# A nanobody against a DUF4253 domain-containing protein

The site on this Actinomycetes DUF4253 domain-containing protein posed an awkward chemical problem. It consisted mostly of loops, where prolines and other nonpolar residues lay among exposed backbone groups and scattered charges. A binder had to cover the greasy surface without leaving buried polar groups unpaired.

Target sequence: MTLRDDVVQMMRDRAAARVWLTTLASPTSDFDELAIAAGLAPLGRAWVSVDGGRAEHFLAGLLRVDLAYKSEVMPEHRAEWLASEFVRAFGRYDVRFATNSPDLPDRFPFGWTPATGLAFDAGLAVIGRHGAAIYWVGDED

Starting nanobody: EVQLVESGGGLVQAGGSLRLSCVASGIDIEDHDMAWYRQPPGNERDWVATIYGDKTYYADSVKGRFTVSRDNAKNTLYLQMNSLEPEDTATYYCWDQTSRIWGQGTLVTVSS

In silico complex, binder last:
């Protein structure tokens, strides 16, 4: 399953952040290689593996609020729809998800391992059978 | 207190080489995850290369041309930059991810 162009554009246009979004048509076996393909620093052992439900909640929060103050930048229903489209685009089976944080980005506290040189950053990586994607947002304080 | 001091920047012609150094104090770099970032004029700071233990990683734009390494006895991180292009012009920063400390940066200018 391929991520729709309108979904990609809406996620790239997420307000109040620098956005990294990269999709690969061929699978990769390694979240670090996926991050590097997007221009992000590898996280090594700091990747936090999550299931699809957690991935969807993480991404919905990431789309909905800014990282620093948790101020809403997108309506909740739109954020949830985009997160569902992103998470489901690479199939239901043989799909892996990882984030840079054990916390949810729409709540305090939020600890993370940085992948950028910005004051705040967070994102989600997805590796499926036939492709991969990574979505990252970063912000200056 | 942790300090990182970069040096080795300067003006170089396209196709040339430079080696950047980052001397650390207040930490043993052997125990830390370290990286190089760069900030092109008028642009944001972007990731260049990372060293985790004995593993190294490179941004696609520099792969094959740049090499990150360290000398633990000298507590120094290096970035060897070969086949430099004008697009490599930037201030280069040393980053200690473990302590979350930046160096002051060293300017590299690559002329045509």
């Amino acid at each position: 399953m391929t991520l729709r162009d309108d979904v990609v554009q809406m996620m790239r246009d997420r307000a109040a952040a620098r956005v990294w979004l990269t999709t690969l048509a061929s699978p990769t076996s390694d979240f670090d290689e996926l991050a590097i393909a997007a221009g992000l620093a590898p996280l090594g052992r700091a990747w936090v593996s999550v299931d699809g439900g957690r991935a969807e909640h993480f991404l919905a929060g990431l789309l909905r609020v800014d990282l620093a103050y948790k101020s809403e930048v997108m309506p909740e229903h739109r954020a949830e729809w985009l997160a569902s489209e992103f998470v489901r685009a690479f199939g239901r089976y043989d799909v892996r998800f990882a984030t840079n944080s054990p916390d949810l980005p729409d709540r305090f506290p939020f600890g993370w391992t940085p992948a950028t040189g910005l004051a705040f950053d967070a994102g989600l990586a997805v590796i499926g059978r036939h492709g991969a994607a990574i979505y990252w947002v970063g912000d200056e304080d | 207190e942790v300090q990182l001091v970069e040096s080795g920047g300067g003006l170089v012609q396209a196709g040339g080489s430079l080696r950047l150094s980052c001397v650390a104090s207040g930490i043993d770099i052997e125990d830390h995850d370290m990286a190089w970032y760069r900030q092109p004029p008028g642009n944001e700071r972007d990731w260049v290369a990372t060293i985790y233990g004995d593993k190294t990683y490179y941004a696609d734009s520099v792969k094959g041309r740049f090499t990150v390494s360290r000398d633990n006895a000298k507590n120094t991180l290096y970035l060897q930059m070969n086949s430099l292009e004008p697009e490599d012009t930037a201030t280069y920063y040393c980053w200690d991810q473990t302590s979350r400390i930046w160096g002051q940066g060293t300017l590299v200018t690559v002329s045509s």

All structures and outcomes here were computed predictions, and none was measured in a laboratory. Residues are numbered sequentially along each chain, without an antibody numbering scheme.

At the start, the binder's framework supplied much of the interface. Its Trp47 lay against target Ile36, Leu40, Ala41 and Pro42, its Tyr37 and Trp102 met target Gly117, and its Glu44 and Asp46 formed salt bridges with target Arg18. The binding loops CDR2 and CDR3 added contacts around target Pro42 and Pro114, respectively.

## The loops around target Pro42 and Leu43

Trial 1 put histidine in place of Tyr52, a CDR2 residue that hydrogen-bonded to the backbone of target Pro42 and lay against Pro42, Leu43 and Gly44. The variant was predicted to roughly match the starting design, which remained the current lead. Histidine kept the packing against target Pro42 and Leu43 but lost the hydrogen bond, suggesting that this bond contributed little.

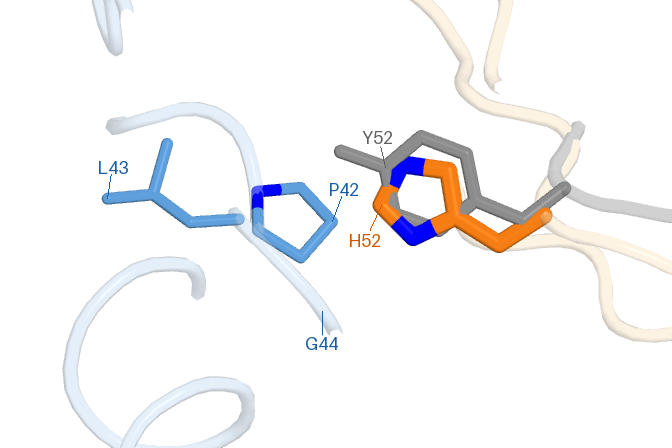
Histidine (orange) in place of binder Tyr52 (gray), with target Pro42, Leu43 and Gly44 in blue. These views use one predicted model apiece and draw its polar contacts as dashes; a bond that most other predictions lack is treated as absent in the text.

Trial 2 put isoleucine in place of the same Tyr52. Predicted affinity went up, and the variant became the current lead. Isoleucine touched only target Pro42, so the contacts alone did not explain the gain.

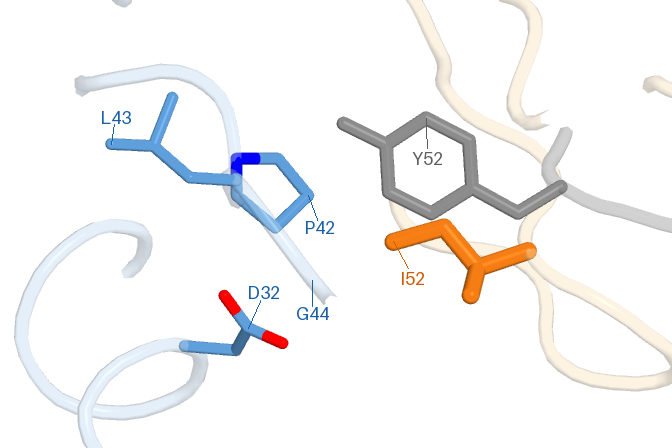
Isoleucine in place of binder Tyr52, with target Asp32, Pro42, Leu43 and Gly44.

Trial 3 combined arginine in place of Ile52, phenylalanine in place of Tyr57, methionine in place of Gln97 and threonine in place of Arg100. In CDR2, Ile52 had touched target Pro42, and Tyr57 had covered target Ile36 and Pro42. In CDR3, Gln97 and Arg100 had hydrogen-bonded to the target backbone at Leu43 and Trp112, respectively. The set greatly weakened predicted affinity and was dropped. No reliable binding arrangement emerged. Lost backbone bonds were a plausible cause, but no single replacement could be blamed.

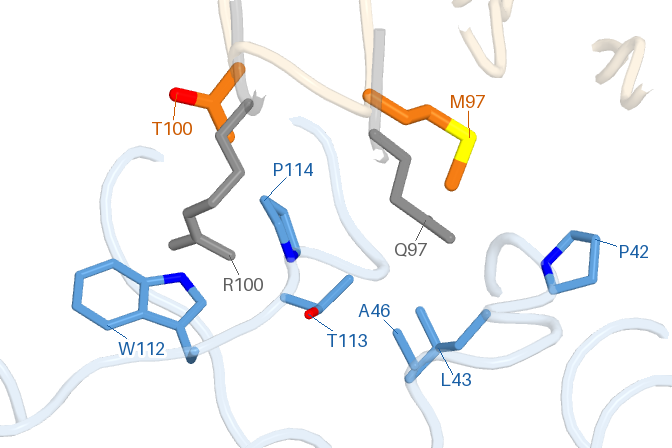
Methionine in place of binder Gln97 and threonine in place of Arg100, with target Leu43, Trp112, Thr113 and Pro114.

Trial 4 put leucine in place of Asp33, a CDR1 residue that formed a salt bridge with target Arg45. The modelled grip tightened, and this became the current lead. Leucine settled against target Leu43, and burying that nonpolar surface was probably worth more than a charge pair competing with water.

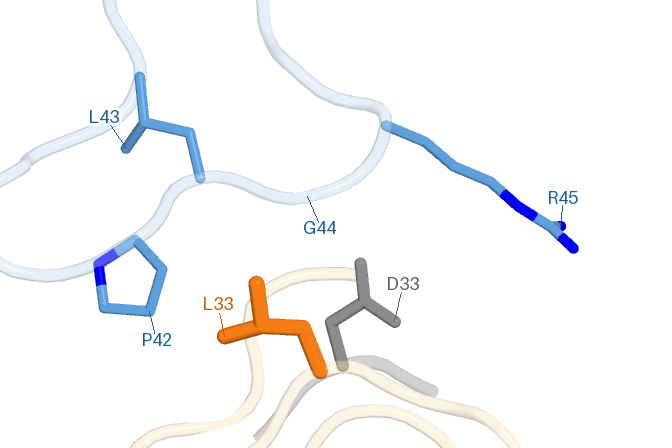
Leucine in place of binder Asp33, with target Pro42, Leu43, Gly44 and Arg45.

Trial 5 introduced phenylalanine in place of Leu33, glutamine in place of Tyr57, phenylalanine in place of Tyr58 and alanine in place of Gln97. Leu33 and Gln97 had both engaged target Leu43, while Tyr57 covered target Ile36 and Pro42 and Tyr58 only grazed Ile36. This binder was predicted to fall far short of the current lead, and it could not be placed with confidence. Disturbing both partners of target Leu43 may have contributed, though the effects were inseparable.

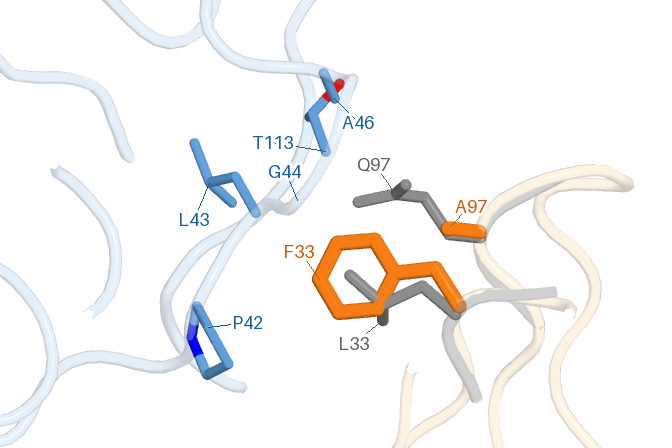
Phenylalanine in place of binder Leu33 and alanine in place of Gln97, laid onto the earlier design's pose beside target Pro42, Leu43 and Thr113.

## CDR2 and the surface from target Asp32 to Arg45

Trial 6 put aspartate in place of Gly53, which had no consistent target contact. Predicted affinity dropped sharply, so the current lead stood. Aspartate formed a salt bridge with target Arg45, but binder Gln97 traded its backbone bond at target Leu43 for bonds at Pro42 and Pro114. Framework contacts with target Gly117 and Leu118 also disappeared. In this setting, the new charge pair may have come at the cost of shifting the binder.

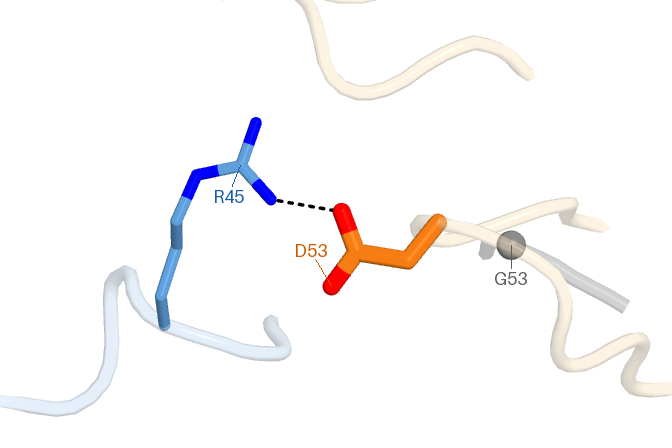
Aspartate in place of binder Gly53, with target Arg45.

Trial 7 put leucine in place of Tyr57, whose ring covered target Ile36 and Pro42. The replacement severely weakened computed affinity and was not kept. With no dependable structure of the complex, the cause was uncertain, although the smaller side chain may have covered too little in this version of the loop.

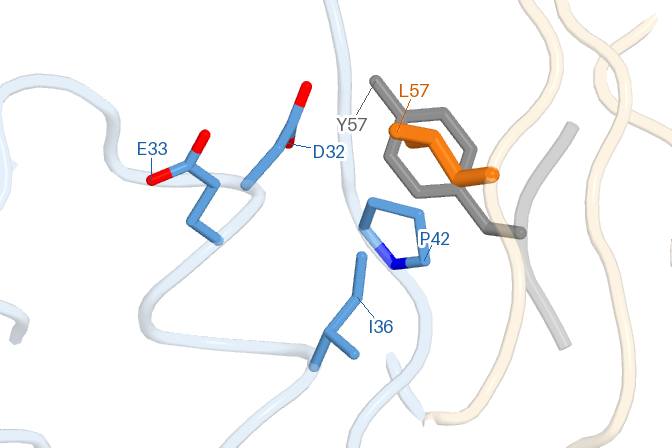
Leucine in place of binder Tyr57, with target Asp32, Glu33, Ile36 and Pro42.

Trial 8 put proline in place of the same Tyr57. The predicted grip loosened greatly, and tyrosine stayed. Proline reached target Ile36 but no longer Pro42, and its constrained backbone may also have distorted CDR2.

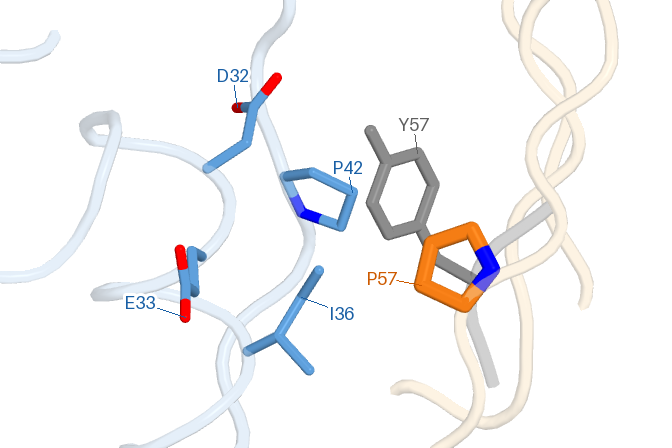
Proline in place of binder Tyr57, with target Asp32, Glu33, Ile36 and Pro42.

Trial 9 combined alanine in place of Leu33, tyrosine in place of Thr50, leucine in place of Tyr57 and serine in place of Arg100. On the target, Leu33 had touched Leu43, Thr50 and Tyr57 had shared Pro42, and Arg100 had bonded to Trp112. The variant was predicted to underperform the current lead by a wide margin, and its position was unresolved. Shortening three contact residues while enlarging a fourth could have produced both gaps and crowding.

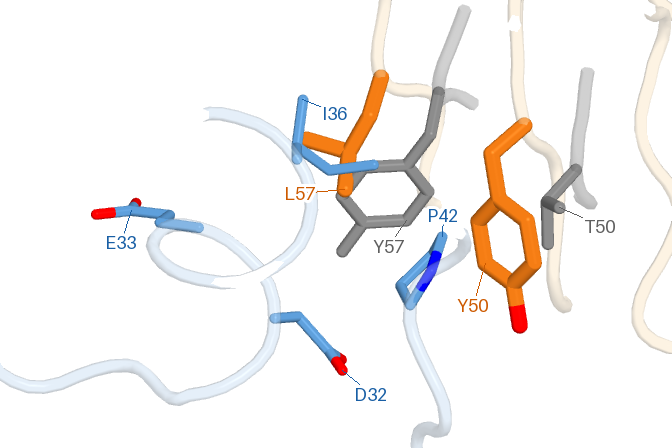
Leucine in place of binder Tyr57 and tyrosine in place of Thr50, with target Asp32, Glu33, Ile36 and Pro42.

Trial 10 changed CDR2 with tyrosine in place of Ile52, aspartate in place of Gly53, lysine in place of Thr56 and leucine in place of Tyr57. In the current lead, Ile52 only brushed target Asp32 and Gly44, Gly53 and Thr56 had no lasting contacts, and Tyr57 covered target Ile36 and Pro42. Predicted affinity rose, and all four replacements were carried forward.

Tyr52 now hydrogen-bonded to target Asp32 and lay against Gly44, while Asp53 paired with target Arg45. Leu57 covered target Ile36 and Pro42, and Lys56 found no steady partner. Asp53 and Leu57 had each been very unfavorable alone, so their effects evidently depended on their neighbors. Perhaps the smaller residue at position 57 let Tyr52 reach target Asp32, but no variant isolated this.

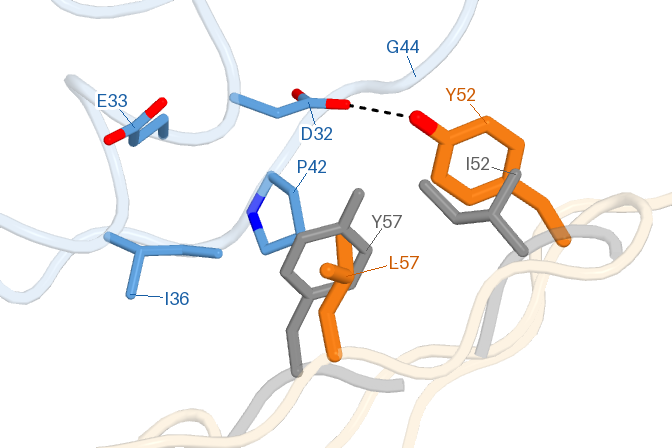
Leucine in place of binder Tyr57 and tyrosine in place of Ile52, with target Asp32, Ile36, Pro42 and Gly44.

## CDR3 and CDR1

Trial 11 put glycine in place of Arg100, which bonded to the backbone of target Trp112 and rested on Pro114. This weakened predicted affinity greatly, and arginine was retained. Glycine made no stable contact, and binder Gln97 left target Leu43 and Thr113 for other backbone partners. Binder Tyr37 gained a backbone bond to target Ala115, apparently without compensating. Arginine probably helped position CDR3 as well as contacting the target.

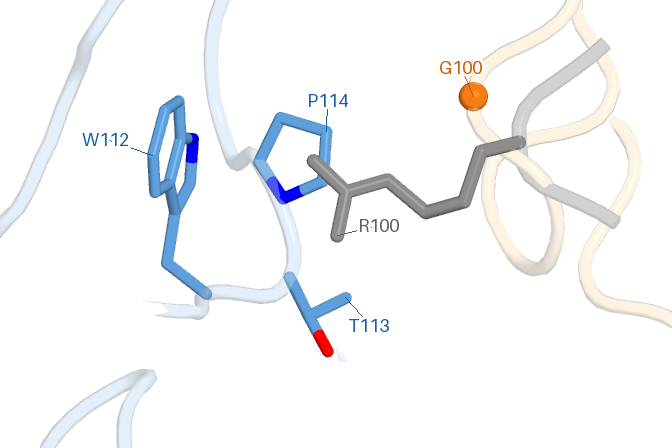
Glycine in place of binder Arg100, with target Trp112, Thr113 and Pro114.

Trial 12 put isoleucine in place of Asp28, a CDR1 residue with no regular target partner. The modelled grip stayed about as it was, and the current lead was unchanged. Isoleucine also made no contact, which likely explained the indifference.

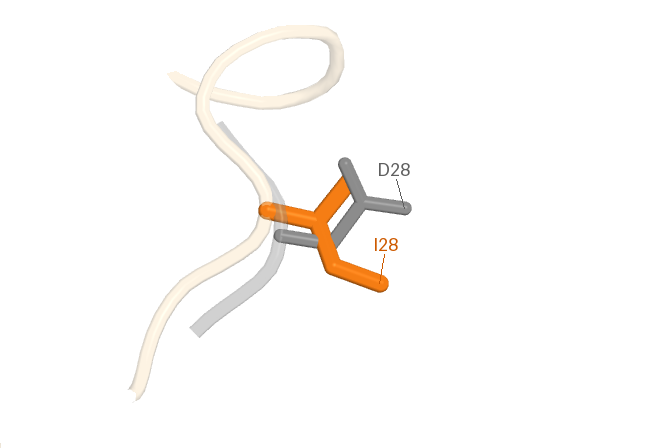
Isoleucine in place of binder Asp28, with no target residue near enough to draw.

Trial 13 brought serine in place of Glu30, aspartate in place of Leu33, tyrosine in place of Leu57 and leucine in place of Gln97. Glu30 had no steady contact, Leu33 and Gln97 engaged target Leu43, and Leu57 covered target Ile36 and Pro42. This binder was predicted to trail the current lead badly, and no trustworthy arrangement was found. A leucine side chain could not reproduce glutamine's hydrogen bond, but that was only one possible cause.

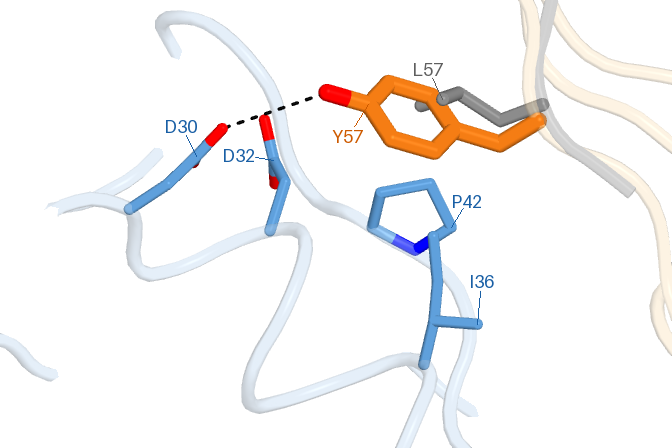
Tyrosine in place of binder Leu57, with target Asp30, Asp32, Ile36 and Pro42.

Trial 14 put asparagine in place of Ser99, a CDR3 residue without a persistent target contact. Predicted affinity went down, so serine stayed. Asparagine gained no partner either, and the contacts left the loss unexplained.

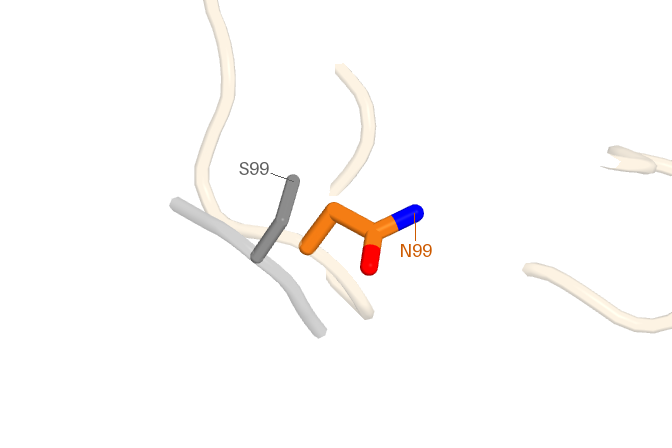
Asparagine in place of binder Ser99, with no target residue close enough to show.

Trial 15 put aspartate in place of Thr98, which likewise had no steady contact. This left predicted affinity about as it was, and the replacement was not adopted. Aspartate also stayed unengaged, suggesting that the position tolerated a charge.

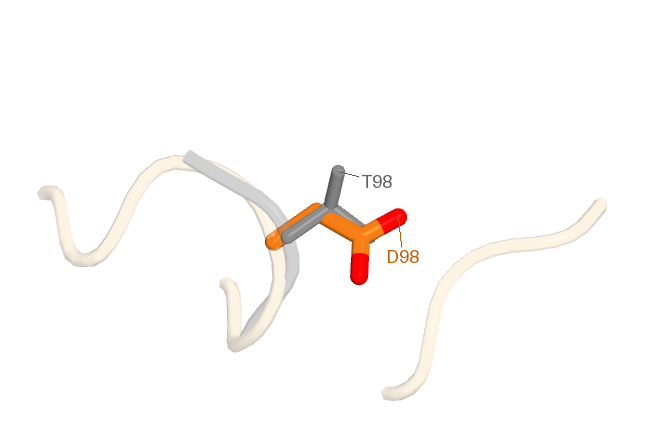
Aspartate in place of binder Thr98, with no target residue near enough to draw.

## The whole interface

The best design came from trial 10 and was predicted to bind far better than the start, with a confidently modelled interface. It differed by Leu33, Asp53, Lys56 and Leu57, position 52 having returned to tyrosine.

Final nanobody: EVQLVESGGGLVQAGGSLRLSCVASGIDIEDHLMAWYRQPPGNERDWVATIYDDKKLYADSVKGRFTVSRDNAKNTLYLQMNSLEPEDTATYYCWDQTSRIWGQGTLVTVSS

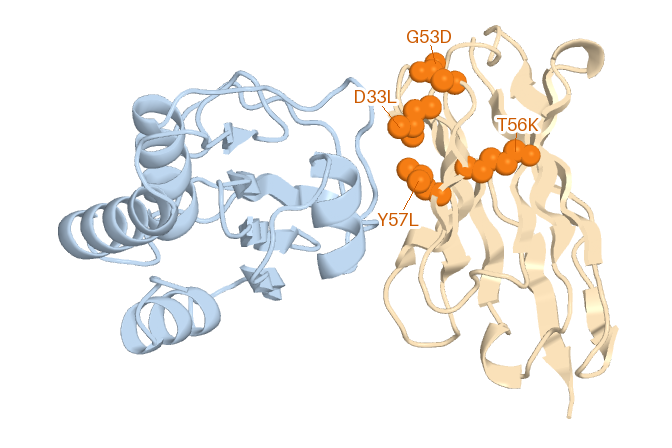
The final complex, with the target pale blue, the binder pale orange and side chains that differ from the start as orange spheres.

The predictions favored nonpolar cover for target Ile36, Pro42 and Leu43, supplied by binder Leu33, Trp47, Thr50 and Leu57. They also favored long polar side chains at binder Gln97 and Arg100, bonded to the target backbone at Leu43 and Trp112, although only Arg100 was tested alone. Framework Tyr37, Glu44 and Trp102 held contacts at target Gly117 and Arg18 but were never varied.

In CDR2, the favored arrangement came as a set: a hydrogen-bonding aromatic at position 52 facing target Asp32, an acid at 53 facing target Arg45, and leucine at 57. The predictions argued against introducing that acid or that leucine alone, and against proline at 57, asparagine at 99 or glycine at 100. A new salt bridge was no guarantee of better predicted binding, and was best judged by what happened across the rest of the interface.